The target is ketosteroid isomerase from Caulobacteraceae.

Target sequence: MQTRRALIETLYEAYNRRDVAALVAALDPGVEWTNQLDGELLKGPEAVAEFWKSQFEVMLIEASPVAFEDLPDGRVAVSVAQTMRRADGQLWGSDHVTHTVTFGPSGLILKMEAS

Starting nanobody, numbered sequentially along the chain: QVQLQESGGGLVQAGGSLRLSCAASGSFSKYYINGWYRQAPGKLRELVAAIMGSGRTMYADSVKGRFTISRDNAKNTVYLQMNSLKAEDTAVYYCNAILYRDGEFNDYWGQGTQVTVSS

Predicted complex (target, then binder):
């Protein structure tokens, strides 16, 4: 429980500093990640890393977890405040979303769903 | 290599409607984000609306409930339906696309189309 929350917090901290290696270290080898920009499902840590590297060149997202909820099925729902900007700094918007995290047998992140 | 062509601008009376279109041509793999921006004389360019490849949309507060962004992927065209137009909507409207091609994300802009709302 603390390990799962700590892992999620580390993920957002690494994301906000654009540390792809640290981001990948949090992912289960079987990870599936829904890409919010084009709606495609990214499969495996390498695909997710490649997407993040490319994303960081065109948009700036700051994601701040503000609340955590342990779900009965073992998932964690994370309430996230995020700010999205273009690479030139112009604001696209601010939003509040829920990220639902599924953990794999390794204790690493197996799935990330946003709502 | 990729070109964005806006159309649909013009002169309209307050309370009226216009539909802007932005057609993309050239070689690319997918849309990531389309957006409409506007710039009035003496003001900074501002976001009006954006649509992601997932279909999720974002709007400037000043246009929520009046403007709708949509995309036709088969035609590589993004639209801005502008209803209940006000004089303050007068501006040059620019189409923007962030596209993926040959392993790179690229940021493209149209030349703009004038929208003038008269009282």
């Amino acid at each position: 429980m603390q390990t799962r929350r700590a892992l999620i917090e580390t993920l957002y901290e690494a994301y906000n500093r654009r540390d792809v290696a640290a981001l990948v270290a949090a992912l289960d080898p079987g990870v599936e990640w829904t890409n919010q920009l084009d709606g495609e499902l990214l499969k495996g840590p390498e695909a997710v890393a490649e997407f993040w590297k490319s994303q960081f060149e065109v948009m700036l997202i700051e994601a701040s977890p503000v609340a955590f909820e342990d779900l009965p099925d073992g998932r964690v729902a994370v309430s996230v405040a995020q700010t999205m900007r273009r690479a030139d700094g112009q604001l696209w918007g601010s939003d509040h979303v829920t990220h639902t995290v599924t953990f794999g047998p390794s204790g690493l992140i197996l799935k990330m769903e946003a709502s | 290599q990729v070109q964005l062509q806006e159309s649909g601008g013009g002169l309209v009376q307050a309370g009226g409607s216009l539909r802007l279109s932005c057609a993309a041509s050239g070689s690319f793999s997918k849309y990531y984000i389309n957006g409409w921006y506007r710039q009035a004389p003496g003001k900074l360019r501002e976001l009006v609306a954006a649509i992601m490849g997932s279909g999720r949309t974002m709007y400037a507060d000043s246009v929520k409930g009046r403007f709708t962004i949509s995309r036709d992927n088969a035609k590589n065209t993004v639209y801005l339906q502008m209803n209940s137009l006000k004089a303050e909507d007068t501006a040059v409207y620019y189409c923007n696309a962030i596209l993926y091609r040959d392993g790179e994300f690229n940021d493209y802009w149209g030349q703009g189309t004038q929208v003038t709302v008269s009282s």

The structures and binding effects described here are computational predictions, not experimental measurements.

The mutant Y31R/G53D/D107N is predicted to weaken binding greatly relative to the starting design. Originally, Y31 in CDR1 has no stable contact, G53 in CDR2 grazes target L37, and D107 in CDR3 forms a salt bridge with target R86. The mutant cannot be placed reliably, so its contacts are unknown. Asparagine lacks the charge for that bridge, and D53 may be repelled by target D38.

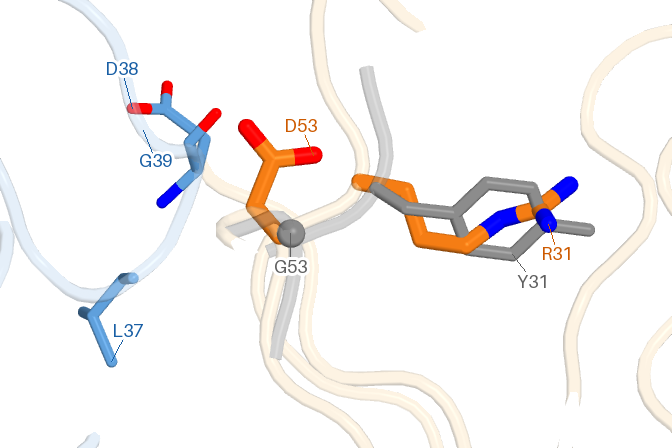
G53D and Y31R laid onto the starting pose near target L37, D38 and G39, with old side chains gray, new ones orange and target residues blue. The close-ups each come from a single predicted structure, whose polar contacts are dashed; a bond that most other predictions lack is treated as absent in the text.

With S54G/R56L/D107N, the modelled interaction gets weaker than at the start, and its geometry is uncertain. In CDR2, S54 only brushes target Q36 and L37, but R56 pairs with target D95. Neutralizing both R56 and D107 removes salt-bridge partners, a plausible cause. The starting design remains the running best.

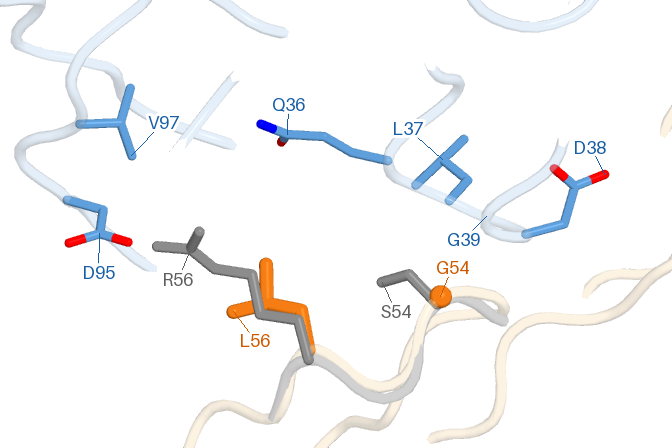
R56L and S54G laid onto the starting pose, with target Q36, L37, D38 and D95.

Y32M/S54N/M58N is predicted to strengthen binding and becomes the running best. In CDR1, Y32 lies against target L37, while the flexible M32 also reaches target F51. N54 turns a glancing contact into hydrogen bonds with the backbone of target Q36 and L37, and rests against L37 and D38. N58 trades methionine's contacts with target M84 and W92 for contact with G93 and a hydrogen bond to the target's S94 backbone. Any of these changes could contribute.

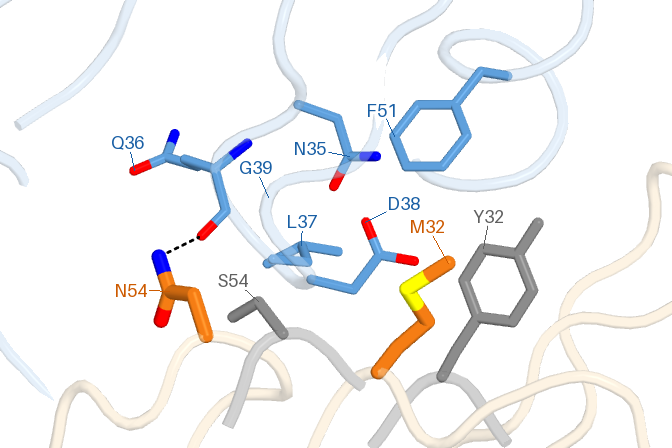
S54N and Y32M beside target Q36, L37, D38 and F51.

Adding G53F/Y100N leaves the modelled interaction about the same, and neither mutation is kept. G53 has a backbone hydrogen bond with target L37, whereas F53 spreads over the target loop from Q36 to G39. In CDR3, N100 exchanges tyrosine's contact with target F51 for a hydrogen bond to target D38. Binder N54 loses its hydrogen bonds to the loop, so gains and losses may cancel.

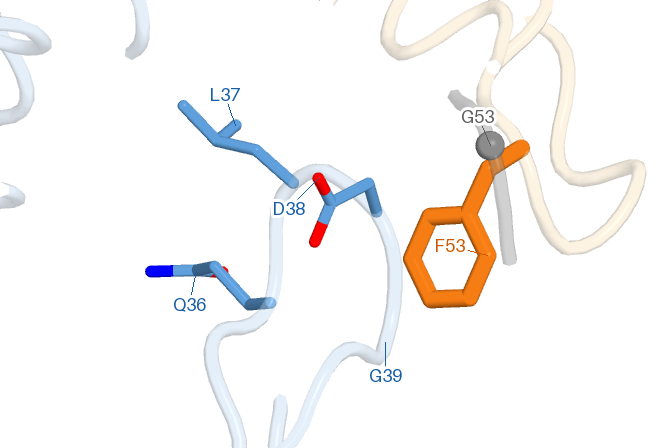
G53F beside target Q36, L37, D38 and G39.

Y31P/Y100F also makes little difference to predicted binding and is not carried forward. Y31 only skims target D38, and proline makes no lasting contact. F100 meets target F51 just as tyrosine does, suggesting that the hydroxyl matters little here.

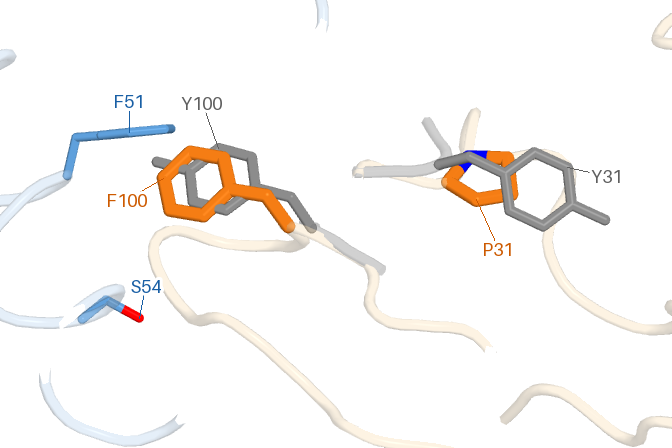
Y100F and Y31P, shown with target F51 and S54.

M52V/F105V makes the modelled interaction much stronger, giving a new running best. In CDR2, V52 keeps methionine's contact with target L37 but lets go of M84. In CDR3, V105 gives up target L37, holds on to F51, S54, Q55 and V58 on the target helix, and adds a hydrogen bond from its backbone to target S54. Elsewhere, binder Y37 gains a hydrogen bond to target R86, and binder K30 and R56 settle against target E40 and D95, although binder N54 and N58 lose some contact. Smaller side chains may let the surfaces fit more closely, but the two effects cannot be separated.

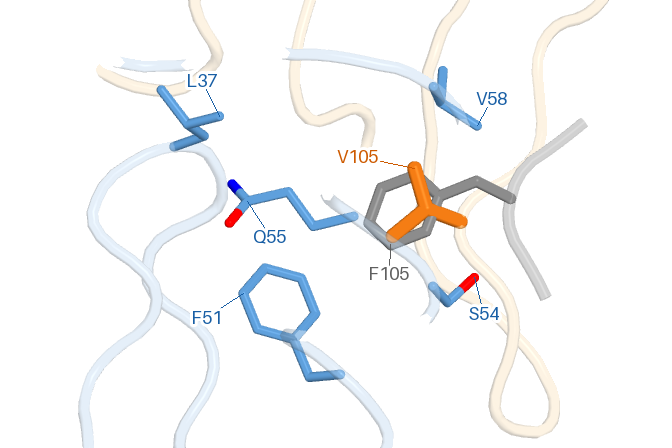
F105V with target L37, F51, S54, Q55 and V58.

For I98R/Y100F/V105P, predicted binding weakens sharply and no dependable pose emerges. In the running best, I98 in CDR3 touches target V58 and W92, and Y100 touches target L42 and F51. Arginine would put a charge into a hydrophobic contact, while proline lacks a backbone NH and could disrupt the bond from position 105 to target S54. These seem likelier causes than Y100F, which was tolerated earlier.

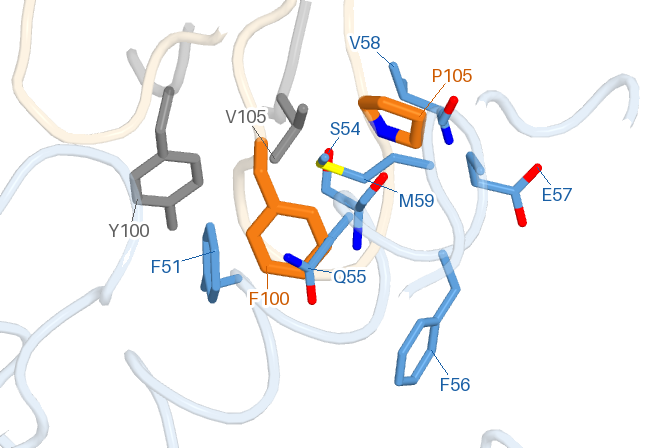
Y100F and V105P laid onto the running best's pose, near target F51, S54, Q55 and V58.

The modelled interaction gets weaker with I33V/R56K/Y100N. V33 in CDR1 still touches target W92, as isoleucine does. K56 stays against target D95 but lacks arginine's salt bridge. N100 keeps target F51 and hydrogen-bonds to D38, yet no longer reaches L42. Binder V52 also loses target L37, so the cost may be spread over several sites.

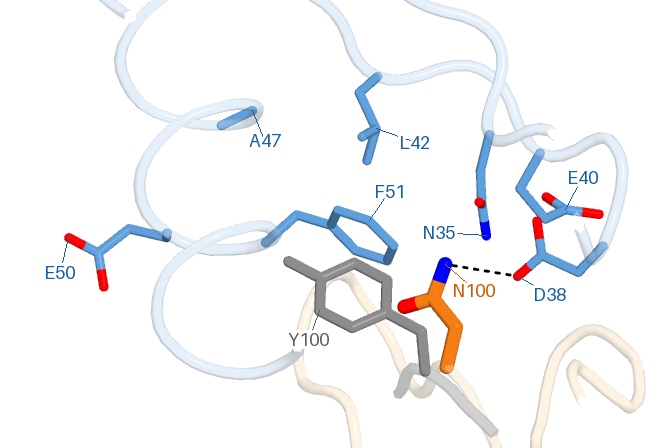
Y100N among target D38, E40, L42 and F51.

I33V/V105I is predicted to weaken binding considerably. Both positions keep their partners: target W92 for V33, and the same helix residues and backbone bond for I105. The losses lie elsewhere, between binder Y37 and target R86 (the hydrogen bond), binder V52 and target L37, and binder Y100 and target L42. A slightly bulkier residue at 105 may shift the fit, though I33V could share the blame.

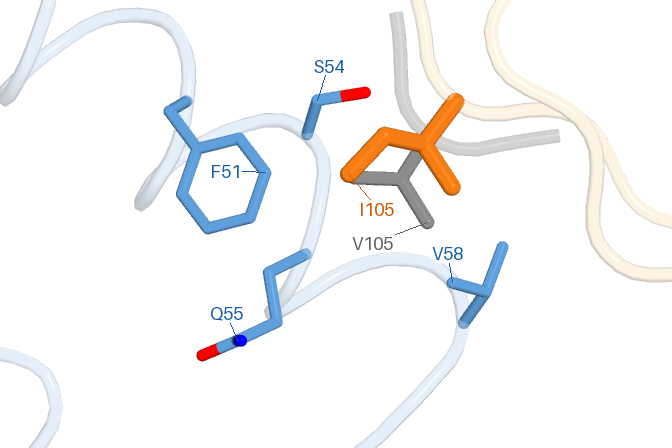
V105I beside target F51, S54, Q55 and V58.

I33V/Y100N gives a weaker modelled interaction than the running best. V33 touches target M59 as well as W92, and N100 again swaps target L42 for a hydrogen bond to D38. With R56 intact, the result resembles that of I33V/R56K/Y100N. The extra contacts apparently do not repay the hydrophobic surface removed.

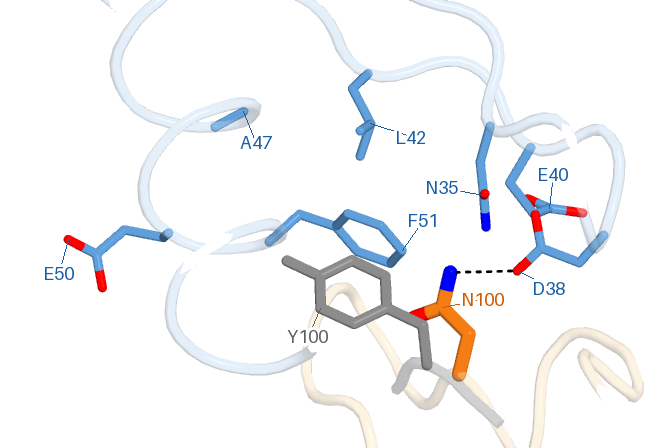
Y100N with target N35, D38, L42 and F51.

With R56K/Y100N, the modelled interaction gets much weaker. K56 retains the salt bridge to target D95 and adds a hydrogen bond to the target's H96 backbone, while N100 bonds to target D38 and loses L42. The contacts do not explain why this pair fares worse than it does with I33V added.

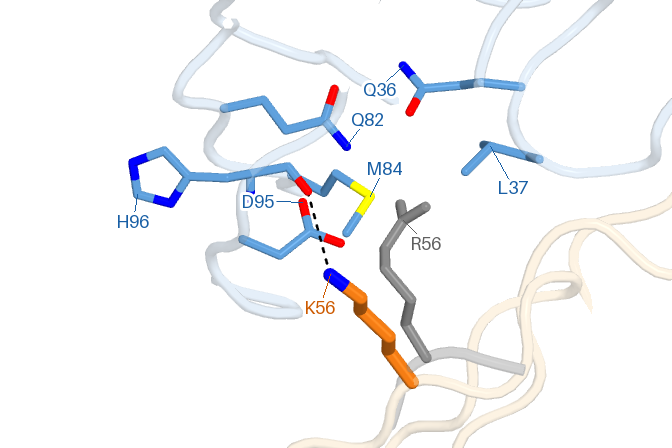
R56K near target Q82, M84, D95 and H96.

V52F/R56K/Y100N is predicted to weaken binding. The larger F52 leaves target L37 for M84 and W92, K56 keeps the bridge to target D95, and N100 again trades target L42 for D38. Binder K30 loses its salt bridge with target E40, and binder R45 its backbone bond to target Q90. Losses so far apart suggest a small change in how the nanobody sits.

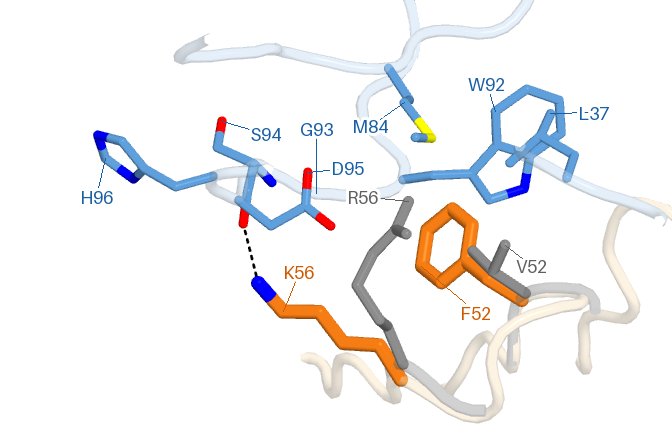
R56K and V52F with target L37, M84, W92 and D95.

Predicted binding becomes far weaker with Y100N/G103S/D107S. N100 bonds to target D38 but loses both L42 and F51. S103 in CDR3, like the glycine it replaces, only brushes the target helix. S107 touches target V58 instead of pairing with R86, and the hydrogen bond from binder Y37 to that arginine also goes. Stripping a hydrophobic contact and a charge pair together probably accounts for the drop.

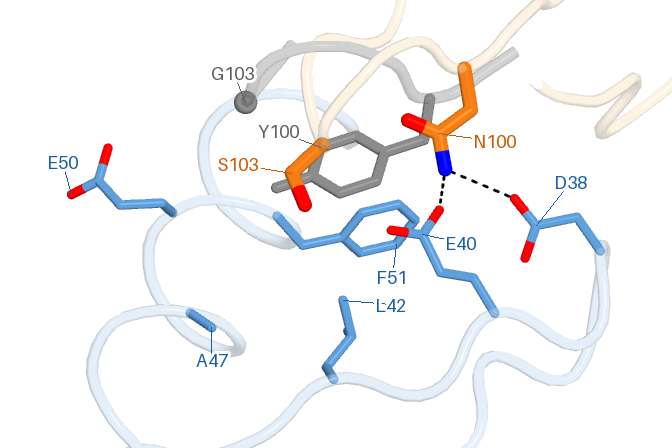
Y100N and G103S near target D38, L42, E50 and F51.

V52F/R56K weakens the modelled interaction substantially, even with Y100 in place. F52 moves from target L37 to M84. K56 keeps its bridge to target D95 and bonds to the target's S94 backbone, but binder Y37 loses its hydrogen bond to target R86. The ring may be too large for this site, and lysine may be an imperfect substitute for arginine's broad, flat charged group.

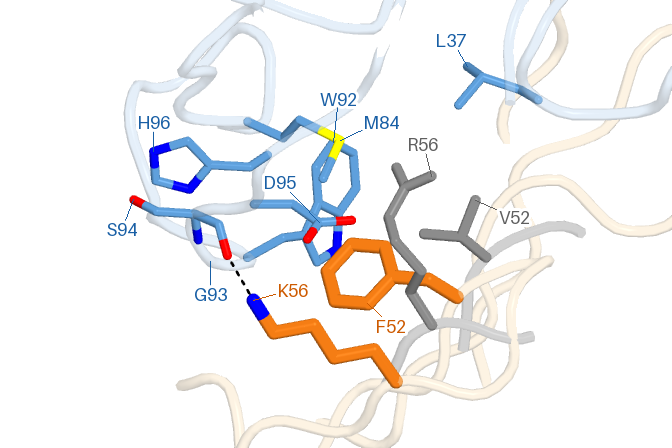
R56K and V52F beside target L37, M84, S94 and D95.

The combination V52F/Y100N is predicted to weaken binding. F52 reaches target M84 and W92 at the expense of L37, and N100 gains target D38 at the expense of L42. The outcome is similar to that of V52F/R56K/Y100N, so keeping arginine does not rescue the pair. Lost contact with the two target leucines may be the cost.

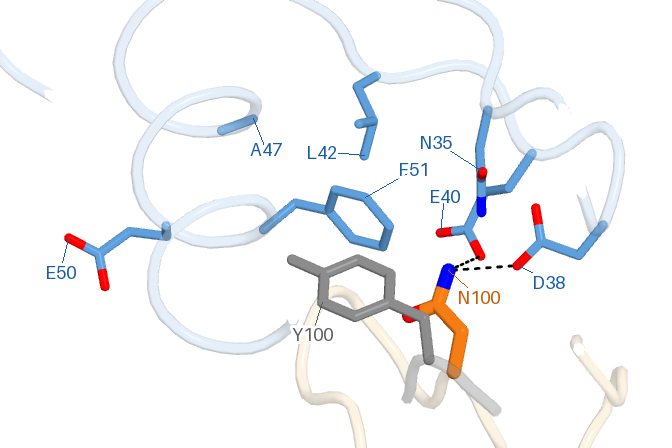
Y100N near target D38, E40, L42 and F51.

M32L/R56I produces a far weaker modelled interaction. Branched L32 keeps target L37 and D38 but misses F51, which the longer methionine reaches. I56 still touches target D95 but cannot form a salt bridge, and binder R45 comes close to the like-charged target R86. Both lost reach and poorer charge matching could contribute.

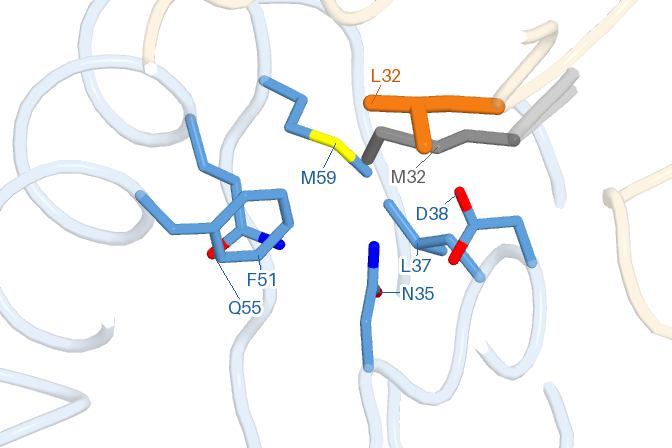
M32L among target N35, L37, D38 and F51.

G53M/Y100R/D107H is predicted to weaken binding severely, with no trustworthy placement on the target. Methionine adds bulk where G53 bonds to the backbone of target L37, arginine brings charge to target L42 and F51, and histidine removes the acidic partner of target R86. Bulk at 53 was tolerated in G53F/Y100N, so the other changes are perhaps more suspect.

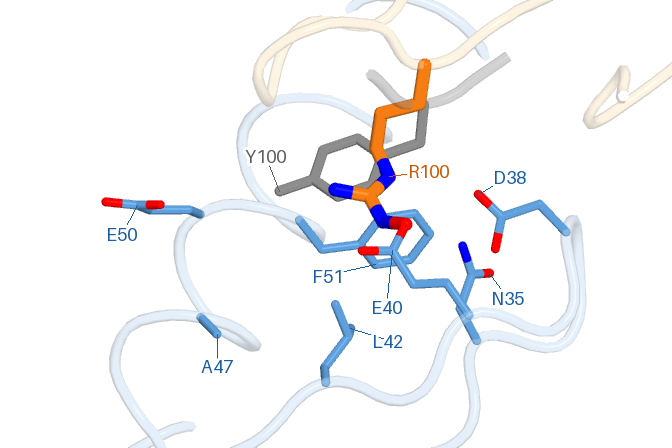
Y100R near target D38, E40, L42 and F51.

With I98F/Y100G/D107S, the modelled interaction gets much weaker. The pose shifts, and F98 keeps target V58 but leaves W92 for R86, A87 and D88. G100 loses target L42 and F51, and S107 only grazes target R86, without a salt bridge. Binder Y31 picks up target N35, L37 and S54, while binder M32 loses L37 and D38. Altering these CDR3 anchors together seems to unseat the nanobody.

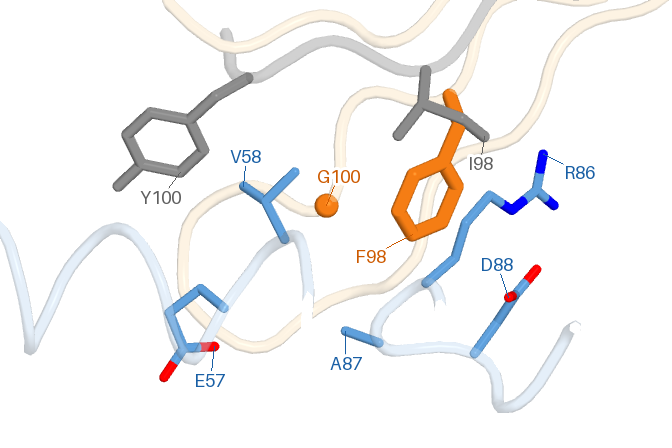
I98F and Y100G with target E57, V58, R86, A87 and D88, the old binder laid onto the new pose.

M32Y/Y100R is predicted to weaken binding by a wide margin. The restored Y32 touches target L37 and D38 but not F51, and R100 finds no stable partner, giving up target L42 and F51. Binder V105 also loses target Q55 and its backbone bond to target S54. Withdrawing both side chains from F51 probably loosens the hold on the whole helix.

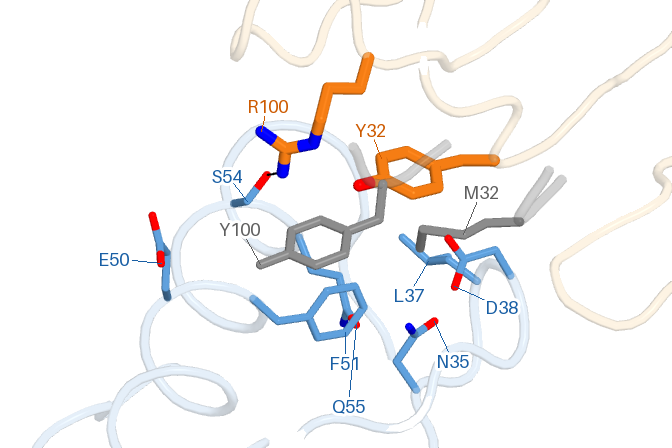
M32Y and Y100R near target L37, D38, F51, S54 and Q55.

The best design overall carries Y32M/M52V/S54N/M58N/F105V. It has a confidently modelled interface and is predicted to bind much more strongly than the starting nanobody.

Final sequence: QVQLQESGGGLVQAGGSLRLSCAASGSFSKYMINGWYRQAPGKLRELVAAIVGNGRTNYADSVKGRFTISRDNAKNTVYLQMNSLKAEDTAVYYCNAILYRDGEVNDYWGQGTQVTVSS

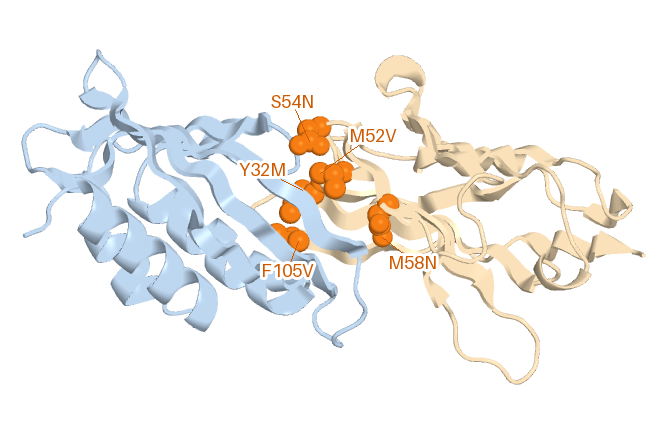
The whole final complex, with the target pale blue, the binder pale orange and side chains that differ from the start as orange spheres.

Against this target, the predictions favor well-sized hydrophobic side chains around target L37, L42, F51, V58 and W92. On the binder, that means flexible methionine at 32 to span L37 and F51, compact valines at 52 and 105, and an aromatic ring at 100. Binder I33, L47 and I98 cover target W92, with I98 also reaching V58.

The favored polar contacts are salt bridges from binder K30, R56 and D107 to target E40, D95 and R86, respectively. Binder Y37, N96 and W109 further surround that arginine. Hydrogen bonds run from the binder's backbone at 45, 53 and 105 to target Q90, L37 and S54, and from binder N58 to the target's W92 backbone.

The predictions argue against neutralizing binder 56 or 107, enlarging 52 or 105, shortening 33, and placing arginine at 98 or 100. Lysine at 56 and asparagine at 100 bring no predicted gain, even when they add hydrogen bonds. Because every mutant combines several mutations, these preferences are inferred from combinations rather than established one position at a time.